The target was the co-chaperone DjlA N-terminal domain-containing protein from a Myxococcales bacterium, possibly just one domain of it.

Target sequence: MTEPKAELTKLLTSIFADGIVDVSEHKALTAYRDHTVLSEADVQQVFTSFLENKFDEAMADGKISVQERLLIANIVRELKFPETAVPVHVRMMLQD

Starting antibody Fv, numbered sequentially along each chain: VH: QVQLVQSGAEVKKPGASVKLSCKASGYTFTNFRIHWVRQAPGQSLEWLGWIKPGTGETQYSQKFQDRVTITRDTSARTSYMELSSLRSGDTAVYFCARPNRNEPPQPFEYWGKGTLVTVSS VL: DIQMTQSPDSLAVSLGERATINCKSSQSLFYEFKGKNLLAWYQQKPGQPPKVLIYWASTRASGVPDRFSASGSGTDFTLTISSLQAADVAVYYCHQSYEKPYTFGQGTKVEIK

The two are predicted to dock like this:
């Protein structure tokens, strides 16, 4: 595992810990994307892995709360997922 | 149904510390930040900081950064705020508050009843 | 720090009449990414915590009567009580959640004339 990927995962974990992305966190994410040494493909891989992990956690009880649904939606929106990069099962859940 | 229950009033001397508690119920504790806000008698409200209970991450008002510590115990669903080196100007009601989840950063929809801290010689 | 200045400091209004409170921030509160002004209005009665009335500058919180409305954007914001009732006697605060420290206005006390 590369250290830049682990640092990006740590940043995402901090920002999305409670599903609320404040102005300073949005700016931090933007600044990271502007200056990262990771390729766009590597960034997207980390984003998708993060989204999948959060979805799996939300579905662990077999139920998804309103709060968990909002968290997943925020991850997709804040990370600016291309439609083709959102896993089908996540996209289906958000449409409901 | 959402409740924030705060600890009782405190009387302290200058130079002491105080640690207040805020017990949350009626929601998943780790899904929301807890903010701490104070109000001196006859004055406006003053934001002290917040904690993300899931990670323990905090942010503080720069004015209080050297004296305030916000913590939590997730098993007790309780946040704590400790203020050190107390002075008479710290006499206030101290509130904990939880935002609503409406995006982006939400106003404080749920408040504790507040804890009066009196600092007198 | 973003300074929040309310006017007037106090206001006496006859029952059934309109009360208007202004709030000005030292910096824009418009968050372009979400298209929202991060400004809220709170009501506080003696011995009680604040109660949110309005958030995102103009969105009425759940359970808040229609006589409360608010408008504004950027740096200039207004809270209006269209027909003052006895229950509306309180201190009103504006509050920004754009950047820390999240600051409040000094308050406006509304009384019955």
């Amino acid at each position: 595992m590369t250290e830049p990927k682990a640092e990006l995962t740590k940043l995402l974990t901090s920002i999305f810990a409670d599903g609320i992305v404040d102005v300073s966190e949005h700016k931090a994410l933007t600044a990271y994307r502007d200056h990262t040494v990771l390729s766009e493909a590597d960034v997207q891989q980390v984003f998708t892995s993060f989204l999948e992990n959060k979805f799996d956690e939300a579905m662990a009880d077999g139920k998804i709360s309103v709060q968990e649904r909002l968290l997943i939606a925020n991850i997709v929106r804040e990370l600016k997922f291309p439609e083709t990069a959102v896993p089908v099962h996540v996209r289906m859940m958000l449409q409901d | 149904q959402v409740q924030l229950v705060q600890s009782g009033a405190e009387v302290k001397k200058p130079g002491a510390s105080v640690k207040l508690s805020c017990k949350a119920s009626g929601y998943t504790f780790t899904n929301f930040r807890i903010h701490w806000v104070r109000q001196a008698p006859g004055q406006s409200l003053e934001w002290l900081g917040w904690i993300k209970p899931g990670t323990g991450e905090t942010q503080y008002s720069q004015k209080f950064q050297d004296r305030v510590t916000i913590t939590r115990d997730t098993s007790a669903r309780t946040s704590y705020m400790e203020l050190s080196s107390l002075r008479s100007g710290d006499t206030a009601v101290y509130f904990c508050a939880r935002p609503n989840r409406n995006e982006p950063p939400q106003p404080f929809e749920y408040w504790g009843k507040g804890t009066l801290v009196t600092v007198s010689s | 720090d973003i300074q929040m200045t309310q006017s007037p400091d106090s206001l006496a209004v006859s029952l059934g009449e309109r009360a208007t409170i202004n709030c000005k921030s030292s910096q824009s509160l418009f968050y372009e990414f979400k298209g929202k002004n991060l400004l809220a209005w709170y009501q506080q009665k003696p011995g009680q915590p604040p109660k949110v009335l309005i958030y995102w500058a103009s969105t009425r919180a759940s359970g808040v009567p229609d006589r409360f409305s608010a408008s504004g954007s950027g740096t200039d914001f207004t809270l209006t009580i269209s027909s003052l009732q006895a229950a509306d006697v309180a201190v009103y605060y504006c509050h920004q959640s754009y950047e820390k420290p999240y600051t409040f206005g000094q308050g406006t006390k509304v009384e019955i004339k």

All structures and outcomes below were computed, and none was measured in an experiment.

## Round 1: heavy R33K

With heavy R33K, the predicted association with the target seemed to deteriorate. Heavy Arg33, in CDR-H1, had packed against target Asp18 and formed salt bridges with Asp18, Asp22 and Glu25. The lysine version could not be placed with confidence. Lysine kept the charge, so the site probably also needed arginine's broad guanidinium group, which can engage several carboxylates at once.

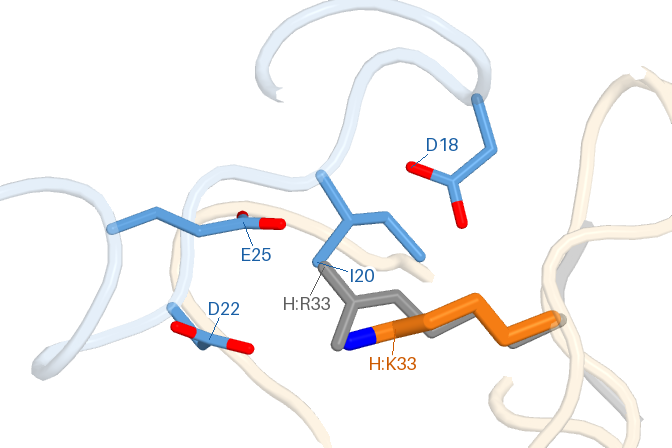
Heavy R33K laid onto the earlier pose near target Asp18, Asp22 and Glu25, with the old side chain gray, the new one orange and target residues blue. Here and below, any dashes link polar atoms that lie close in one sampled model; the text goes by what most predictions agree on, which may be fewer bonds.

## Round 2: light L38F

My guess from the prediction was that light L38F strengthened binding. Light Leu38, in CDR-L1, had only grazed target Val23, whereas phenylalanine packed against it, plausibly filling a hydrophobic gap.

Contacts shifted elsewhere too. Heavy Asn31 gained a backbone-to-backbone hydrogen bond with target Gly19 and packing on Gln67, while heavy Arg33 settled against target Ile20. Heavy Arg101 and Glu103 lost their hydrogen bonds to the target's Asp18 backbone and Asn74, respectively, and light Phe33 stopped packing on target Glu78. This became the best design so far, and the swap was carried forward.

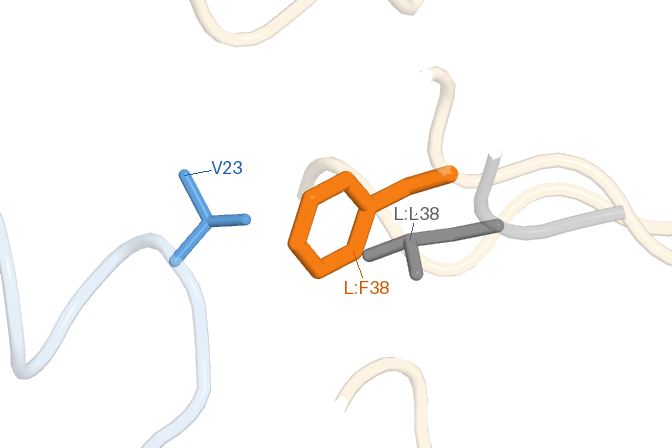
Light L38F beside target Val23.

## Round 3: light F30L

The predicted binding verdict for light F30L was that it worsened. Neither phenylalanine nor leucine made steady contact with the target from this CDR-L1 position, so contacts did not explain the result. The ring may have helped shape the loop. Light Phe30 stayed.

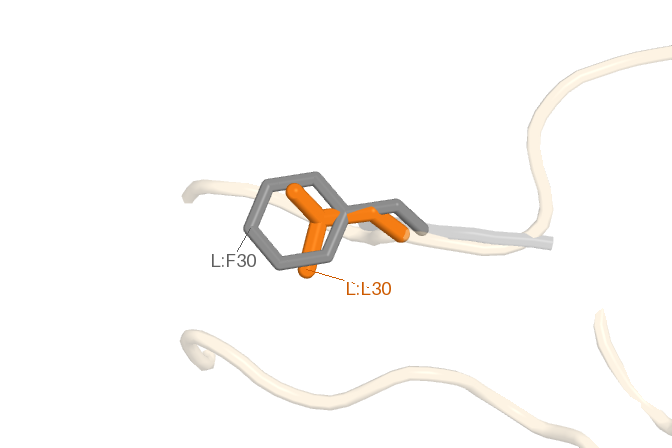
Light F30L, with no target residue close enough to draw.

## Round 4: heavy P104I

With heavy P104I, the modelled association seemed to deteriorate sharply. Heavy Pro104 had no lasting target contact to lose, yet the isoleucine variant had no dependable pose. Proline restricts the backbone, so I suspected that it had been holding CDR-H3 in a useful shape.

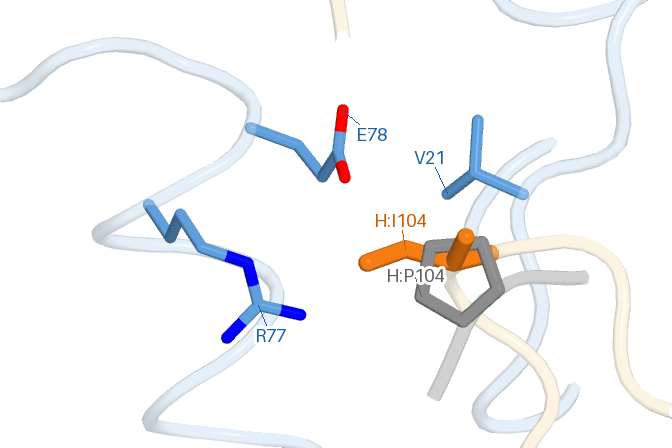
Heavy P104I laid onto the earlier pose near target Val21, Arg77 and Glu78.

## Round 5: heavy P99Y + light Y31S

My reading was that heavy P99Y + light Y31S greatly weakened predicted binding. Heavy Pro99, in CDR-H3, had rested against target Ile20. Light Tyr31, in CDR-L1, had packed on target Val23, His26 and Lys27 and hydrogen-bonded to His26. The variant's placement was uncertain. Added bulk at the first site or lost reach at the second could have been responsible.

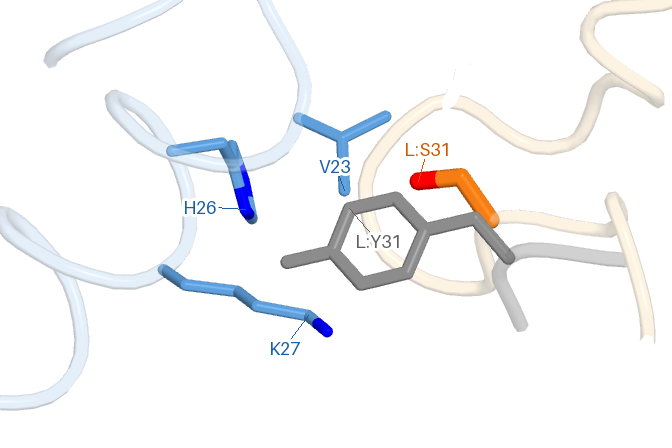
Light Y31S laid onto the earlier pose near target Val23, His26 and Lys27.

## Round 6: heavy N31D

For heavy N31D, the computed verdict on binding was much worse. Heavy Asn31, in CDR-H1, had supplied the backbone hydrogen bond to target Gly19 and packed on Gln67. No reliable complex emerged with aspartate. Since the two side chains are similar in shape, the likely problem was a new negative charge near target Asp18 and Glu68.

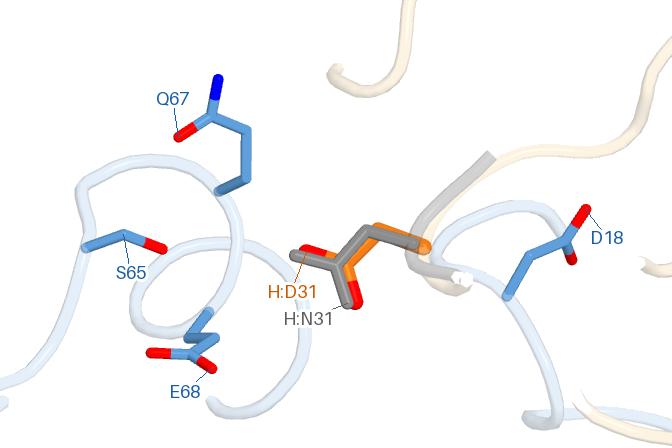
Heavy N31D laid onto the earlier pose near target Asp18, Ser65, Gln67 and Glu68.

## Round 7: heavy N102V + light Y31T

With heavy N102V + light Y31T, the predicted association seemed to fall off steeply, and the binding geometry became uncertain. Heavy Asn102, in CDR-H3, had made no steady target contact, while light Tyr31 had touched three target residues. Threonine was probably too short to replace it, although a branched valine might also have strained CDR-H3.

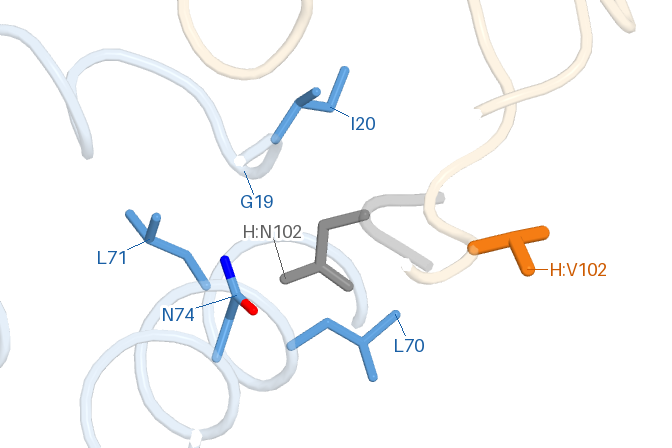
Heavy N102V laid onto the earlier pose near target Gly19, Ile20, Leu70, Leu71 and Asn74.

## Round 8: light Y31N

My guess was that light Y31N weakened modelled binding considerably. This time the light Tyr31 swap stood alone, and it was enough to leave the pose in doubt. Asparagine can form hydrogen bonds, but it probably could not reproduce tyrosine's combination of packing across target Val23, His26 and Lys27 and a well-placed bond to His26.

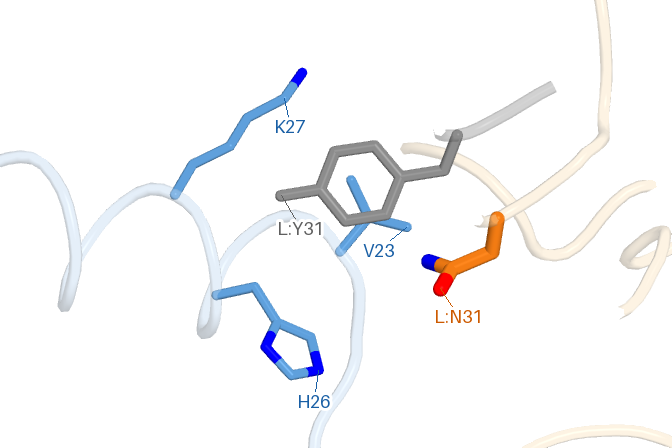
Light Y31N beside target Val23, His26 and Lys27.

## Round 9: heavy F32N

Predicted binding with heavy F32N came out much worse. Heavy Phe32, in CDR-H1, had packed against target Gln67, and the asparagine variant found no convincing position on the target. Although glutamine is polar, its methylenes and flat amide can lie against a ring, and a small polar replacement presumably offered too little surface.

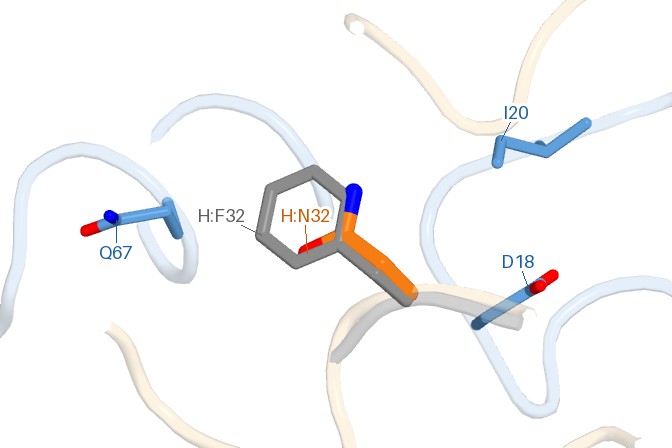
Heavy F32N laid onto the earlier pose near target Asp18, Ile20 and Gln67.

## Round 10: light Y98R

With light Y98R, the computed association seemed to deteriorate badly. Light Tyr98, in CDR-L3, had packed on target Val23 and hydrogen-bonded to Lys27. With arginine, the arrangement of the complex was unresolved. The swap removed a ring from beside the valine and brought positive charge toward the lysine, either of which could have hurt.

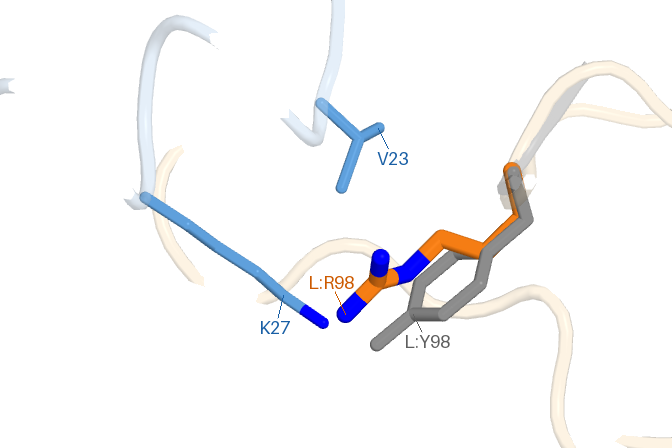
Light Y98R laid onto the earlier pose near target Val23 and Lys27.

## Round 11: light Y31V + Y102R

I took light Y31V + Y102R to weaken predicted binding greatly. Light Tyr102, in CDR-L3, had only brushed target Asp22. An arginine near that acid might have looked attractive, but no trustworthy pose emerged to show a salt bridge. Because valine also replaced light Tyr31 and its ring and hydroxyl, the arginine could not be judged separately.

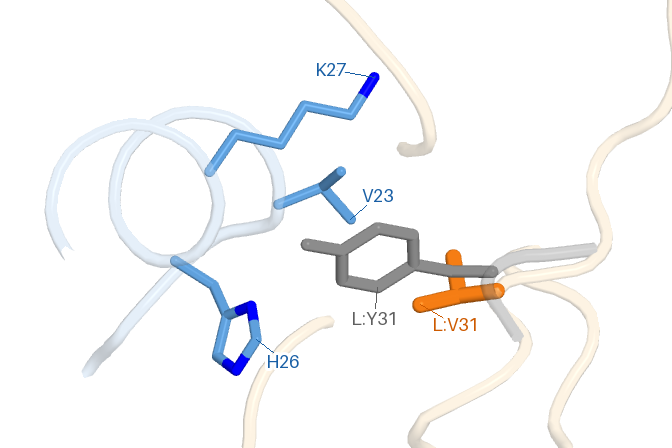
Light Y31V laid onto the earlier pose near target Val23, His26 and Lys27.

## Round 12: heavy K52W

The modelled binding verdict for heavy K52W was far worse. Heavy Lys52, in CDR-H2, had hydrogen-bonded to the backbone of target Ser14, packed on Asp18 and formed a salt bridge with Glu25. The tryptophan variant could not be positioned reliably. A bulky, neutral ring was probably a poor substitute for a slender cation in this acidic spot.

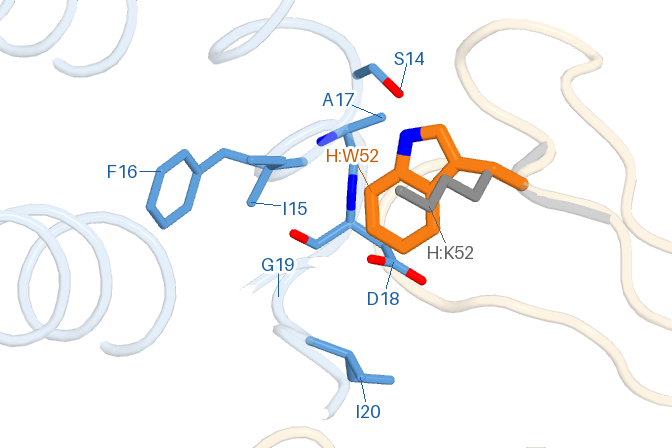
Heavy K52W laid onto the earlier pose near the target stretch from Ser14 to Ile20.

## Round 13: light F38I

With light F38I, the predicted association seemed to deteriorate a great deal. Light Phe38 had packed on target Val23, while isoleucine left the docking uncertain. Together with the original leucine, this suggested that hydrophobicity alone was insufficient, and that the ring's reach or flat shape mattered.

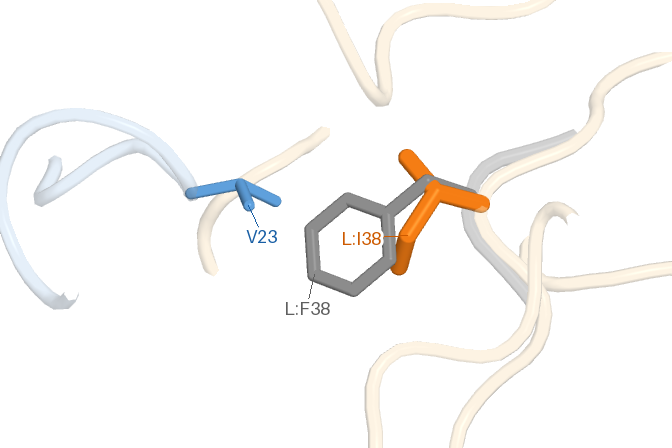
Light F38I beside target Val23.

## Round 14: light Y31F

My guess was that light Y31F sharply weakened computed binding. The swap removed only the hydroxyl of light Tyr31, yet no credible pose remained. Phenylalanine could in principle still have packed on target Val23, His26 and Lys27, which pointed to the hydrogen bond with His26 as an important part of tyrosine's contribution.

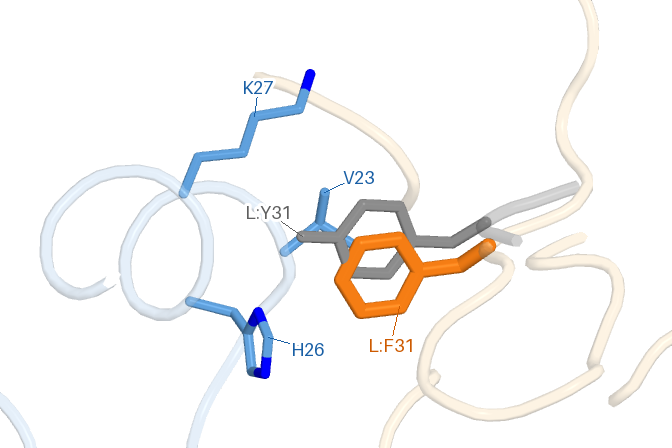
Light Y31F beside target Val23, His26 and Lys27.

## Round 15: heavy R101T + light Y31I

For heavy R101T + light Y31I, predicted binding worsened severely, with no well-defined complex. Heavy Arg101, in CDR-H3, had packed on target Leu70. Isoleucine lacked both the ring and the hydrogen-bonding group of light Tyr31. Given the single swaps at that position, this could have accounted for the drop, leaving the threonine's effect unknown.

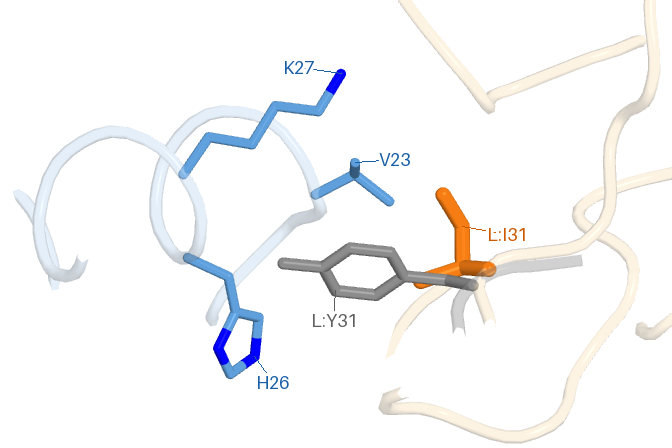
Light Y31I beside target Val23, His26 and Lys27.

## Round 16: heavy F32E + R33T

With heavy F32E + R33T, the modelled association seemed to deteriorate. Heavy Phe32 had packed on target Gln67. Heavy Arg33 had bridged target Asp18, Asp22 and Glu25, packed on Ile20 and made hydrogen bonds involving backbone atoms with Asp18 and Ile20. The binder adopted a different pose, in which neither new residue touched the target steadily. Removing a cation and adding an acid probably suited this acidic patch poorly, though the two effects were not separated.

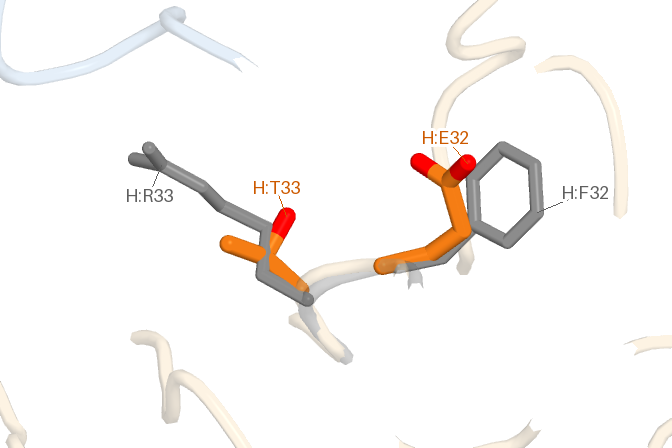
Heavy F32E + R33T with the old binder laid onto the new pose, and no target residue close enough to draw.

## Round 17: heavy R101P + N102G

My reading was that heavy R101P + N102G greatly strengthened predicted binding. Heavy Arg101 had packed on target Leu70, whereas proline only grazed Ile20. Neither asparagine nor glycine at heavy position 102 made steady contact, so these contacts did not explain the gain. Proline followed by glycine often favors a tight turn, which may have helped CDR-H3 fit. Neither swap could be credited alone, and both were carried forward in the new best design so far.

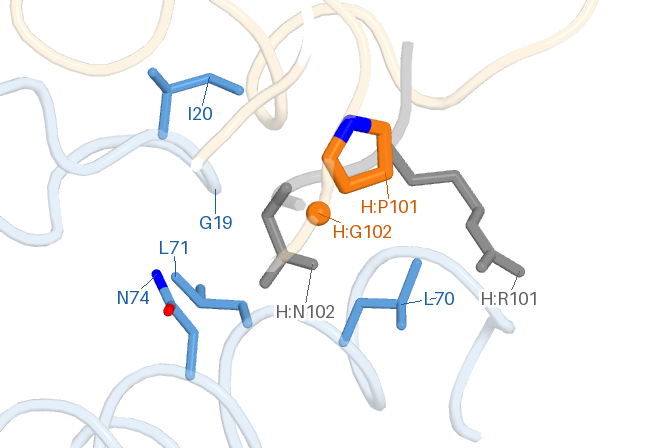
Heavy R101P + N102G near target Gly19, Ile20, Leu70, Leu71 and Asn74.

## Round 18: heavy E103P + light K34Y

The predicted binding verdict for heavy E103P + light K34Y was much worse. Heavy Glu103, in CDR-H3, had packed on and salt-bridged target Arg77, despite sitting near the like-charged Glu78. Proline kept only the packing. Light Lys34, in CDR-L1, had packed on target His26 and salt-bridged Glu78, while tyrosine packed on and hydrogen-bonded to Glu78.

Elsewhere, heavy Pro101 gained packing on target Leu70 and light Phe33 on target Lys80, but heavy Asn31 and Pro105 lost their packing on target Gln67 and Ile20, respectively. The new contacts apparently did not make up for these losses and the two missing salt bridges. Neither swap was kept.

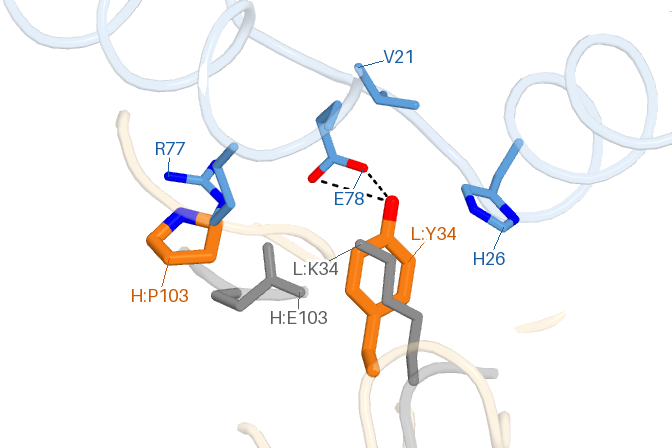
Heavy E103P + light K34Y near target Val21, His26, Arg77 and Glu78.

## The overall best design

The best design came from round 17 and carried light L38F with heavy R101P + N102G. It was predicted to bind far better than the start, with a confidently modelled interface.

Final sequence: VH: QVQLVQSGAEVKKPGASVKLSCKASGYTFTNFRIHWVRQAPGQSLEWLGWIKPGTGETQYSQKFQDRVTITRDTSARTSYMELSSLRSGDTAVYFCARPNPGEPPQPFEYWGKGTLVTVSS VL: DIQMTQSPDSLAVSLGERATINCKSSQSLFYEFKGKNFLAWYQQKPGQPPKVLIYWASTRASGVPDRFSASGSGTDFTLTISSLQAADVAVYYCHQSYEKPYTFGQGTKVEIK

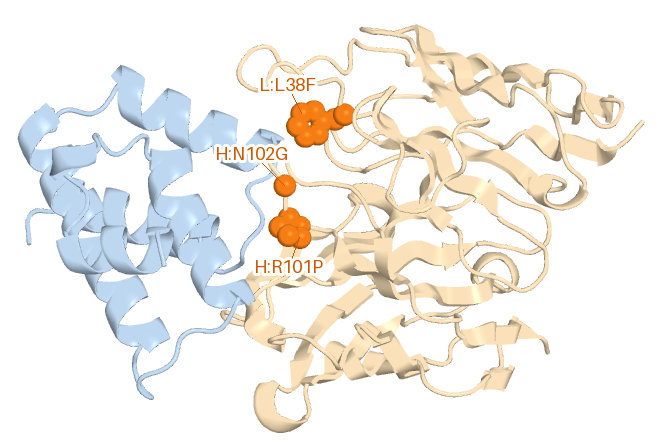
The final complex, with the target pale blue, the binder pale orange and side chains that differ from the start as orange spheres.

The predictions favored positive charge facing the target's Asp18, Asp22 and Glu25, specifically arginine at heavy 33, supported by lysine at heavy 52. Nearby, they favored neutral heavy Asn31, bonded through its backbone to target Gly19, and aromatic heavy Phe32 against target Ile20 and Gln67. Heavy Pro99 and Pro105 also covered Ile20.

Around target Val23, the preference was for rings: phenylalanine at light 38 and tyrosines at light 31 and 98, which also hydrogen-bonded to target His26 and Lys27, respectively. Complementary charges, heavy Glu103 for target Arg77 and light Lys34 for target Glu78, looked worth keeping, although they were only tested together.

Away from the main contacts, the predictions favored heavy Pro101 and Gly102 as a pair, along with heavy Pro104 and light Phe30, perhaps for loop shape. They argued against adding acid or removing cations near the acidic patch, placing arginine by target Lys27, and trusting conservative swaps at the key positions, where even losing the hydroxyl of light Tyr31 was costly.